Scientist: The target is a type II toxin-antitoxin system RelE/ParE family toxin from a Bacteroidota bacterium.

Target sequence: MEKEIIWSPRSKQTFAKVIEYLEQEWTEKEVFSFVAKVEKVLSLISTGNIKFRSSGRENVHEVLITKHNLLIYRIKPSHIELLRFYDTRQNPRKKKF

Starting minibinder: MSEEERKRYEKNKRIIDELLEKLRKGEITEEDLKKVDGSYDDPSFYFIPMYVGNRLFWILVRKGKVTIYYQEDGKYFAESAPLKQ

The two are predicted to dock like this:
């Protein structure tokens, strides 16, 4: 049974920041590619068949969307909560959970 | 499918169909976006994920433009229009 994906306010904000970066420094094609990769990862997470690397807190996991973009999410009994996206190259201090 | 899941599917299907229709006519407004996500407050950058069953529609608002990304029959689509004032 697939779990519902819930986007926290922080995950929406940080996702938009990634899109802004891609649009400014790259092309619309890169935006489409990123969105498609996010969709695939969310589908995998929602099935519950795959758990990605633990992020150091109970039921909190992290997964690379691309080489440079990490998604942090939490597994709850009834849903998956997306916590944040960020660029792994530019600000390691923002990886705080 | 449970009765709750069916009702949510039908509601979200209606909402996204209406959003796409308005977007294609150039009639989509901030009020339309607030109906989907009551926390919407920033026409410079905002993102609204919307599920219709297991399908994800990506509503991205940037610089007063709305883009809806979605997959249909294995193909990716993006449709855009400026927000109507």
């Amino acid at each position: 049974m697939e779990k519902e994906i819930i986007w926290s306010p922080r995950s929406k904000q940080t996702f938009a920041k990634v899109i802004e970066y891609l649009e400014q420094e790259w092309t619309e094609k890169e935006v489409f590619s990123f969105v498609a990769k996010v969709e695939k990862v969310l589908s995998l997470i929602s099935t519950g068949n795959i758990k990605f690397r633990s992020s150091g807190r109970e039921n909190v996991h992290e997964v690379l969307i691309t080489k440079h973009n990490l998604l942090i999410y939490r597994i709850k009994p009834s849903h998956i909560e997306l916590l944040r996206f960020y660029d792994t190259r530019q600000n390691p201090r923002k990886k705080k959970f | 499918m449970s009765e709750e899941e069916r009702k949510r599917y039908e509601k979200n299907k209606r909402i996204i169909d209406e959003l796409l229709e308005k977007l294609r006519k150039g009639e989509i407004t901030e009020e339309d976006l607030k109906k989907v996500d009551g926390s919407y407050d920033d026409p410079s950058f905002y993102f609204i994920p919307m599920y219709v069953g297991n399908r994800l529609f990506w509503i991205l608002v940037r610089k007063g433009k709305v883009t809806i990304y979605y997959q249909e029959d294995g193909k990716y689509f993006a449709e855009s229009a400026p927000l109507k004032q």

Colleague: All structures and changes in binding here are computational predictions, not laboratory measurements.

Scientist: The first step is Tyr76His, on the binder's fourth strand. The starting design has no reliable pose, so the tyrosine has no contacts to cite.

Colleague: The calculation sees no real difference, and we keep the starting design. His76 lies against the target's Phe32 and Ala36, but that apparently gains little.

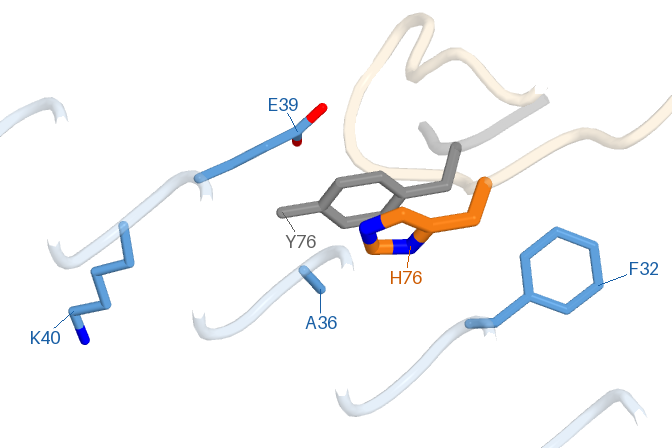
Tyr76His near target Phe32, Ala36, Glu39 and Lys40, with the old side chain gray, the new one orange and target residues blue. In every panel, a dashed line is a polar contact in that particular model; the description keeps to bonds found in a majority of the models.

Scientist: What about Phe45Lys in a loop, Leu56Asn on the second strand and Tyr69Leu on the third, again with no dependable earlier contacts?

Colleague: The predicted result is about level, so none is kept. Lys45 forms a salt bridge with target Glu20, Asn56 hydrogen-bonds to target Glu39, and Leu69 meets target Phe32 and Val35. Plausible contacts need not add up to a better design.

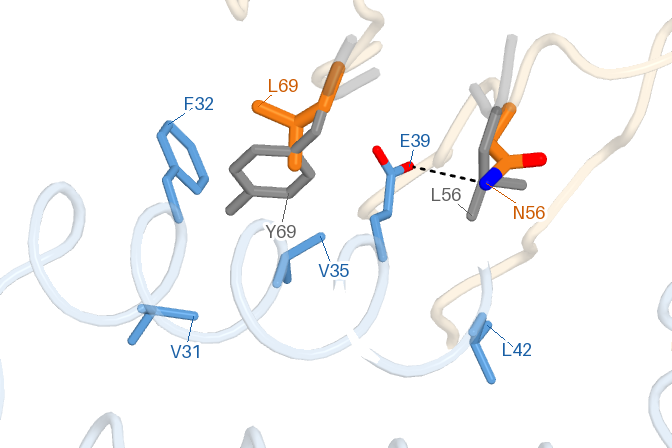
Tyr69Leu and Leu56Asn with target Val31, Phe32, Val35, Glu39 and Leu42.

Scientist: Next come Tyr40Phe, in a loop, and Tyr76Leu. Neither tyrosine has a trustworthy placement against the target.

Colleague: The pair is favored by the calculation and gives the best design so far. Leu76 rests on target Phe32, Val35 and Ala36, while Phe40 makes no consistent contact. Leucine plausibly suits that nonpolar helical surface, though the two substitutions are not tested separately.

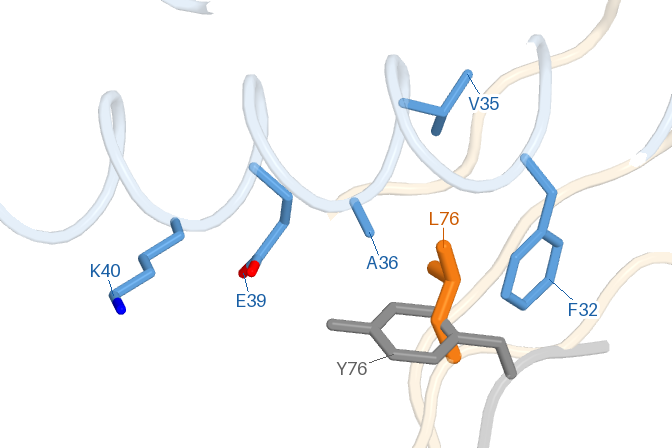
Tyr76Leu with target Phe32, Val35, Ala36, Glu39 and Lys40.

Scientist: On that design, consider Ile28Leu, Phe47Met and Leu60Val. Loop residue Ile28 has no stable target contact, first-strand Phe47 touches target Trp7, Lys12 and Phe15, and second-strand Leu60 touches target Ile19.

Colleague: This outperforms by a wide margin in silico, and all three carry forward. Met47 keeps those neighbors and adds a backbone-to-backbone hydrogen bond with target Lys12. Val60 meets target Phe15, Ala16 and Ile19, while Leu28 stays uninvolved. Binder Asp37 also gains a salt bridge to that lysine. Flexible methionine and compact valine may let the sheet settle closer, but the credit belongs to the group.

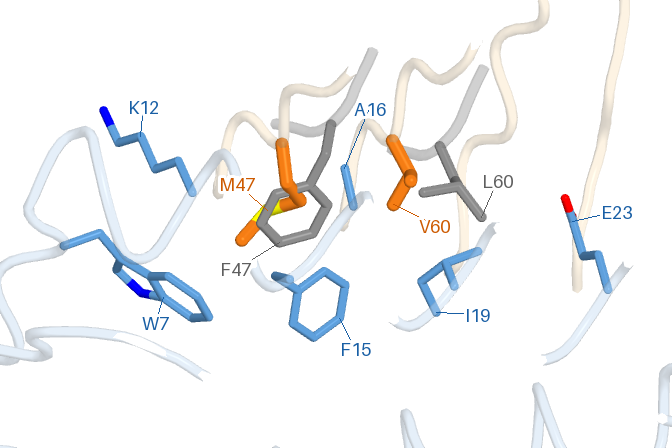
Phe47Met and Leu60Val with target Trp7, Lys12, Phe15, Ala16, Ile19 and Glu23.

Scientist: And Leu56Ala with Leu76Tyr? Leu56 only grazes target Glu39, and Leu76 sits on target Phe32 and Val35.

Colleague: They are strongly disfavored by the calculation and dropped. The binder shifts, putting Tyr76 against target Glu28, Lys29 and Phe32, with Ala56 brushing that phenylalanine. Binder Asp37 loses its salt bridge. Tyrosine may be too bulky for the earlier arrangement, although Ala56 could contribute.

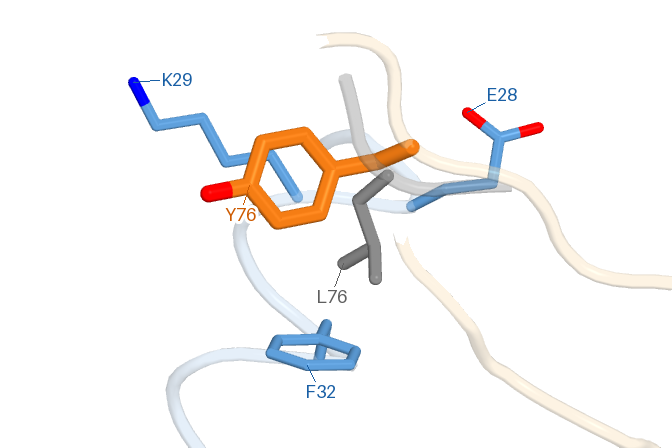
Leu76Tyr with target Glu28, Lys29 and Phe32, the earlier binder overlaid on the variant's pose.

Scientist: Take Asp37Asn, Leu56Thr and Arg62Met. Loop residue Asp37 pairs with target Lys12, and Leu56 skims target Glu39. Second-strand Arg62 lies along target Ile19 and Glu20 and forms a salt bridge with Glu23.

Colleague: That is expected to hurt badly, so we leave it. Asn37 still hydrogen-bonds to the lysine, Thr56 remains marginal, and Met62 retains the packing. Both salt bridges disappear, however, which suggests that charge pairing matters at one site or both.

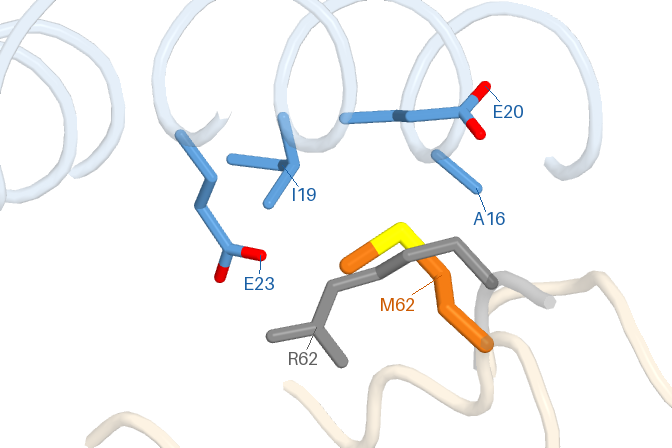
Arg62Met with target Ala16, Ile19, Glu20 and Glu23.

Scientist: How do Met47Phe and Arg62Ile fare? Met47 contacts target Trp7, Lys12 and Phe15 and has the backbone hydrogen bond, while Arg62 reaches target Ile19, Glu20 and Glu23.

Colleague: They underperform heavily in silico and are discarded. Both new side chains pack against the same neighbors, but the backbone bond and the salt bridge to target Glu23 are gone. Either loss could be responsible, since nonpolar packing replaces neither.

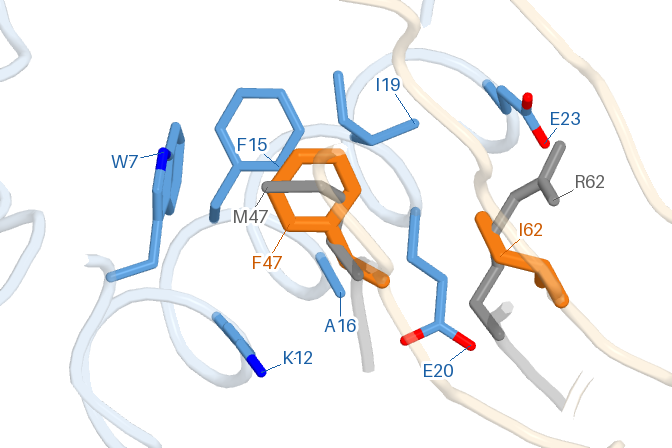
Met47Phe and Arg62Ile with target Trp7, Lys12, Phe15, Ala16, Ile19, Glu20 and Glu23.

Scientist: Now Pro49Asn, Trp58Ile and Val60Leu. First-strand Pro49 touches target Trp7 and Lys12. Second-strand Trp58 spans target Trp7, Phe15, Val35, Val38 and Glu39, and Val60 meets Phe15, Ala16 and Ile19.

Colleague: The combination is computed to be highly unfavorable and is not kept. No reliable pose remains, so there are no new contacts to read. Changing so much of the nonpolar face at once may spoil its fit.

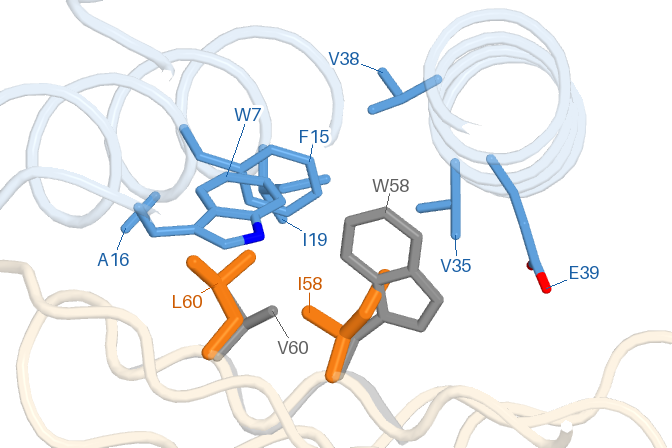
Trp58Ile and Val60Leu, overlaid on the earlier pose, with target Trp7, Phe15, Ala16, Ile19, Val35, Val38 and Glu39.

Scientist: What of Gln71Lys alone? This third-strand glutamine hydrogen-bonds to target Glu39.

Colleague: The calculation disfavors it sharply, and glutamine stays. Lys71 does form a salt bridge with the glutamate, but binder Met47 loses its backbone bond and binder Val60 leaves target Phe15 and Ala16. The local gain seems to cost the fit elsewhere.

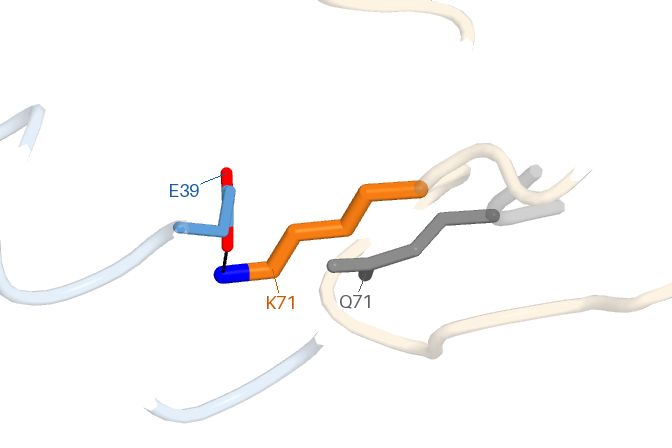
Gln71Lys with target Glu39.

Scientist: Then Leu76Val, where the leucine covers target Phe32 and Val35.

Colleague: It makes little predicted difference, so leucine remains. Val76 touches the same residues plus target Ala36. This patch appears to accept either aliphatic side chain.

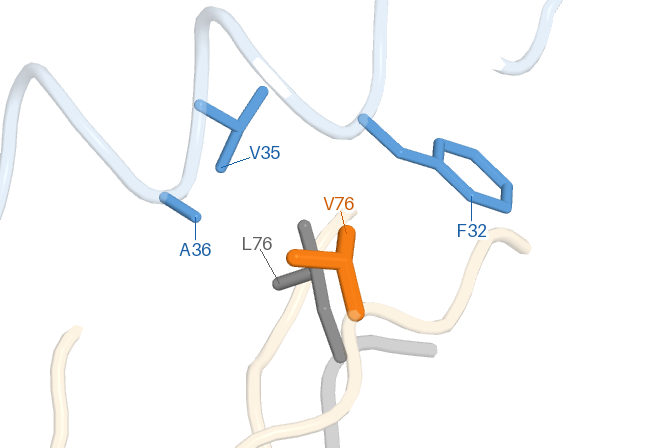
Leu76Val with target Phe32, Val35 and Ala36.

Scientist: Suppose we make Gln71Asn, at the residue that hydrogen-bonds to target Glu39.

Colleague: It is expected to hurt, and we pass on it. Asn71 holds no lasting target contact. It has the same amide on a chain one carbon shorter, probably too short to reach.

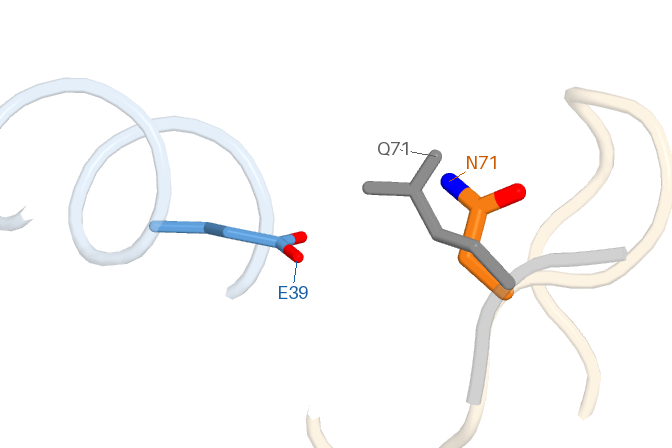
Gln71Asn with target Glu39.

Scientist: Here are Val60Met, Arg62His and Gln71Val. Val60 touches target Phe15, Ala16 and Ile19, Arg62 pairs with target Glu23, and Gln71 bonds to target Glu39.

Colleague: This set falls far behind in silico and is set aside. Met60 loses the phenylalanine, His62 offers Glu23 a hydrogen bond in place of the salt bridge, and Val71 merely touches Glu39. Binder Asp37 loses its salt bridge too. Weakened polar contacts are a likely cause, though no single substitution can be blamed.

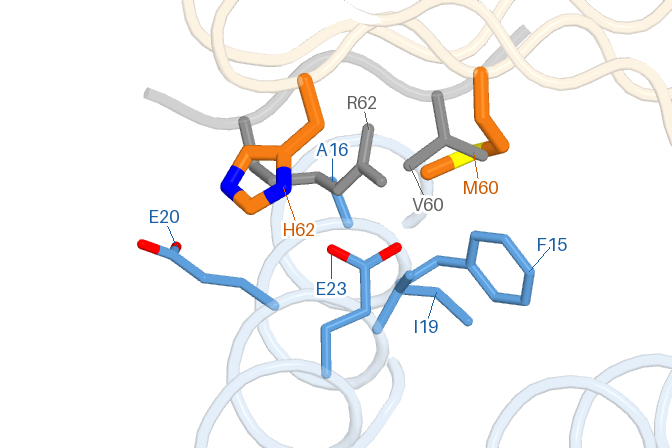
Val60Met and Arg62His with target Phe15, Ala16, Ile19, Glu20 and Glu23.

Scientist: What happens with Met47Arg? The methionine lies against target Trp7, Lys12 and Phe15, with its backbone bonded to the lysine's.

Colleague: Arginine is computed to be very unfavorable, so methionine stays. The binder no longer has a dependable pose. A positive charge is probably hard to accommodate between aromatic rings and beside a lysine.

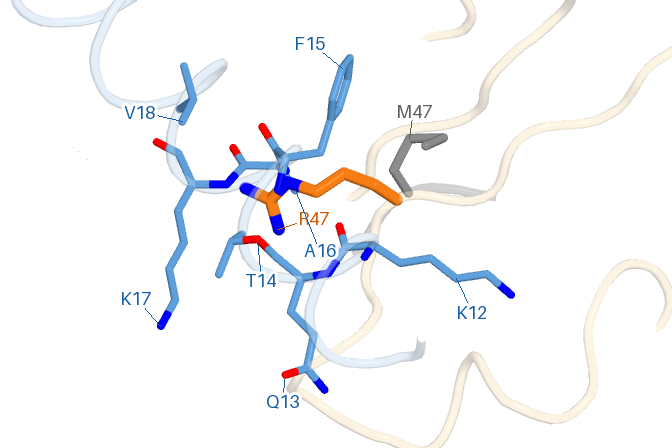
Met47Arg, overlaid on the earlier pose, with the target stretch from Lys12 to Val18.

Scientist: Consider Trp58Ile and Val60Leu with Pro49 left in place. Trp58 stretches from target Trp7 and Phe15 to Val35, Val38 and Glu39, and Val60 covers Phe15, Ala16 and Ile19.

Colleague: The pair underperforms in silico and is not adopted. Ile58 reaches only target Phe15, and Leu60 only Ala16 and Ile19, so reduced coverage may be the cost. The drop is milder than with Pro49Asn included, and a pose survives, suggesting that the proline helps hold this variant in place.

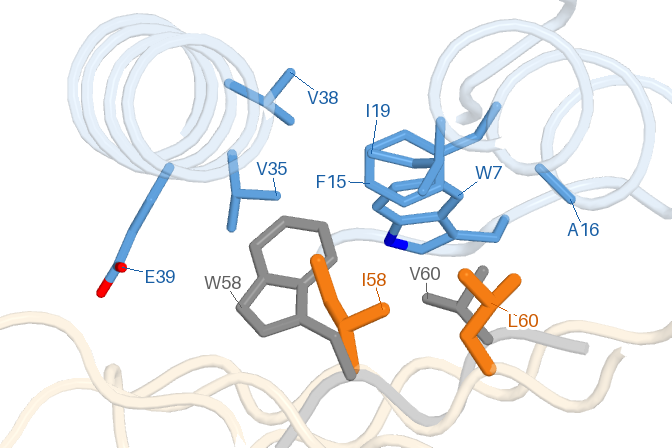
Trp58Ile and Val60Leu with target Trp7, Phe15, Ala16, Ile19, Val35, Val38 and Glu39.

Scientist: And Trp58Ala by itself, at that same broad contact across target Trp7, Phe15, Val35, Val38 and Glu39?

Colleague: It is expected to hurt greatly, and tryptophan is retained. Ala58 touches only target Phe15, and binder Lys65 loses a salt bridge with target Glu23. With nothing else changed, a methyl group seems unable to replace the large ring lying across both helices.

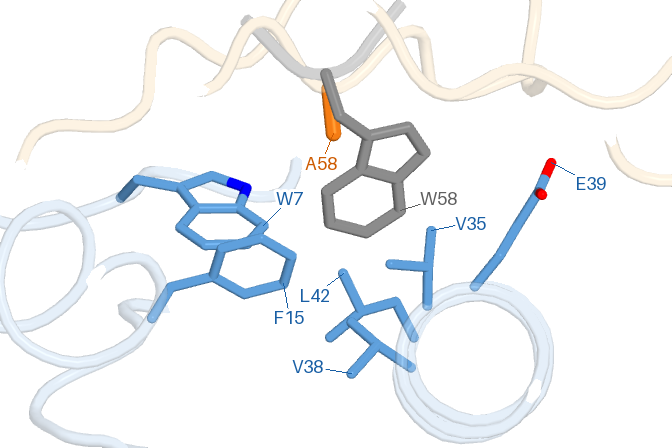
Trp58Ala with target Trp7, Phe15, Val35, Val38, Glu39 and Leu42.

Scientist: Next is Phe45Ala. This loop phenylalanine leans on target Ala16, Lys17 and Glu20.

Colleague: The calculation favors it, making this the best design so far. Ala45 keeps target Ala16 and Lys17 but gives up Glu20, and some packing by binder Val60, Arg62 and Lys63 also goes. The contacts don't explain the gain, though a small residue may sit more easily beside this charged surface.

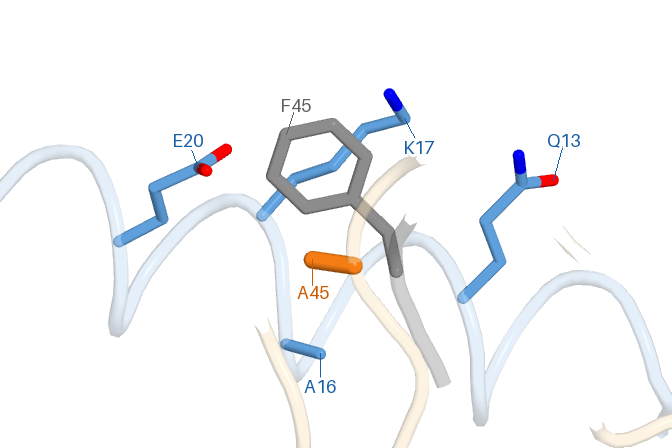
Phe45Ala with target Gln13, Ala16, Lys17 and Glu20.

Scientist: From there, what about Ser39Glu with Ala45Phe? Loop residue Ser39 has no regular target contact, and Ala45 touches target Ala16 and Lys17.

Colleague: Together they are computed to be unfavorable, and neither is kept. The binder's new Glu39 just brushes target Pro9 and Lys12, while Phe45 regains target Glu20. The previous step suggests that restoring phenylalanine could account for the decline.

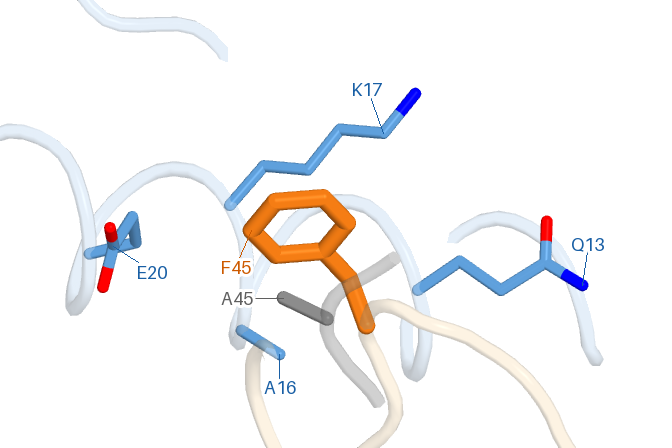
Ala45Phe with target Gln13, Ala16, Lys17 and Glu20.

Scientist: Take Ala45Leu and Tyr51Leu. Ala45 rests on target Ala16 and Lys17, and first-strand Tyr51 hydrogen-bonds to target Trp7.

Colleague: They are heavily disfavored by the calculation, so we drop them. The binder moves, leaving Leu45 without a stable contact and Leu51 against target Ile5 and Leu42. Binder Met47 loses target Trp7, and binder Glu5 approaches the like-charged target Glu2. Tyrosine's hydrogen bond may help position the sheet, but added bulk at 45 could also matter.

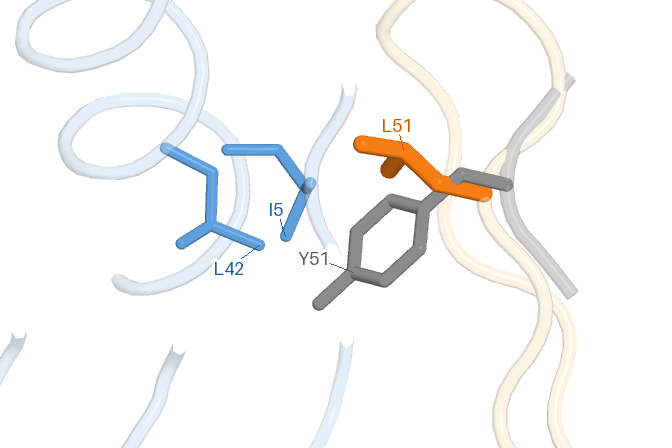
Tyr51Leu with target Ile5 and Leu42, the earlier binder overlaid on the variant's pose.

Scientist: How about Ala45Phe, Trp58Pro and Lys63Pro? Ala45 meets target Ala16 and Lys17, Trp58 spans target Trp7, Phe15, Val35, Val38 and Glu39, and loop residue Lys63 grazes target Glu20 and Gln24.

Colleague: They come out about even in silico, and the best design so far stands. Phe45 adds target Glu20, Pro58 touches Phe15 and Val35, and Pro63 has no consistent contact. Binder Gln71 loses its hydrogen bond, but binder Arg55 gains a salt bridge to target Glu39 and binder Tyr46 a hydrogen bond to target Lys12. These may compensate, so tryptophan is not indispensable in every combination.

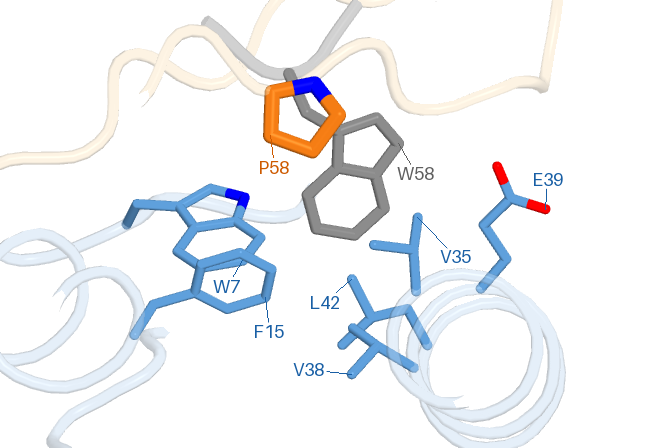
Trp58Pro with target Trp7, Phe15, Val35, Val38, Glu39 and Leu42.

Scientist: Which design is best overall?

Colleague: The one carrying Ile28Leu, Tyr40Phe, Phe45Ala, Phe47Met, Leu60Val and Tyr76Leu. It far outperforms the start in silico and has a confidently predicted interface.

Final minibinder: MSEEERKRYEKNKRIIDELLEKLRKGELTEEDLKKVDGSFDDPSAYMIPMYVGNRLFWIVVRKGKVTIYYQEDGKLFAESAPLKQ

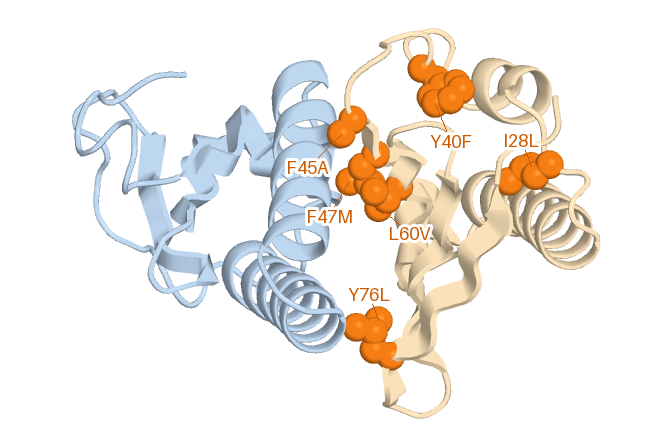
The final complex, with the target pale blue, the binder pale orange and side chains that differ from the start as orange spheres.

Scientist: So what does this target want from a binder?

Colleague: The predictions favor a largely nonpolar sheet laid across its helices and Trp7. Binder Met47, Pro49 and Trp58 cover the region around target Trp7 and Phe15, with Met47 also bonding to the backbone of target Lys12. Compact Val60 meets target Ala16 and Ile19. Binder Tyr69, Ala78 and a leucine or valine at 76 cover the patch around target Phe32. At binder position 45, small alanine is preferred to phenylalanine.

Around that core, they favor polar partners with suitable charge and reach: binder Asp37 for target Lys12, Arg62 for target Glu23, Tyr51 for target Trp7 and Gln71 for target Glu39. The evidence for the first three comes only from combined substitutions.

They argue against arginine at binder position 47, lysine or asparagine at 71, and shrinking Trp58 without compensation. An added contact, even a salt bridge, is not expected to help if the rest of the interface loosens to make room for it.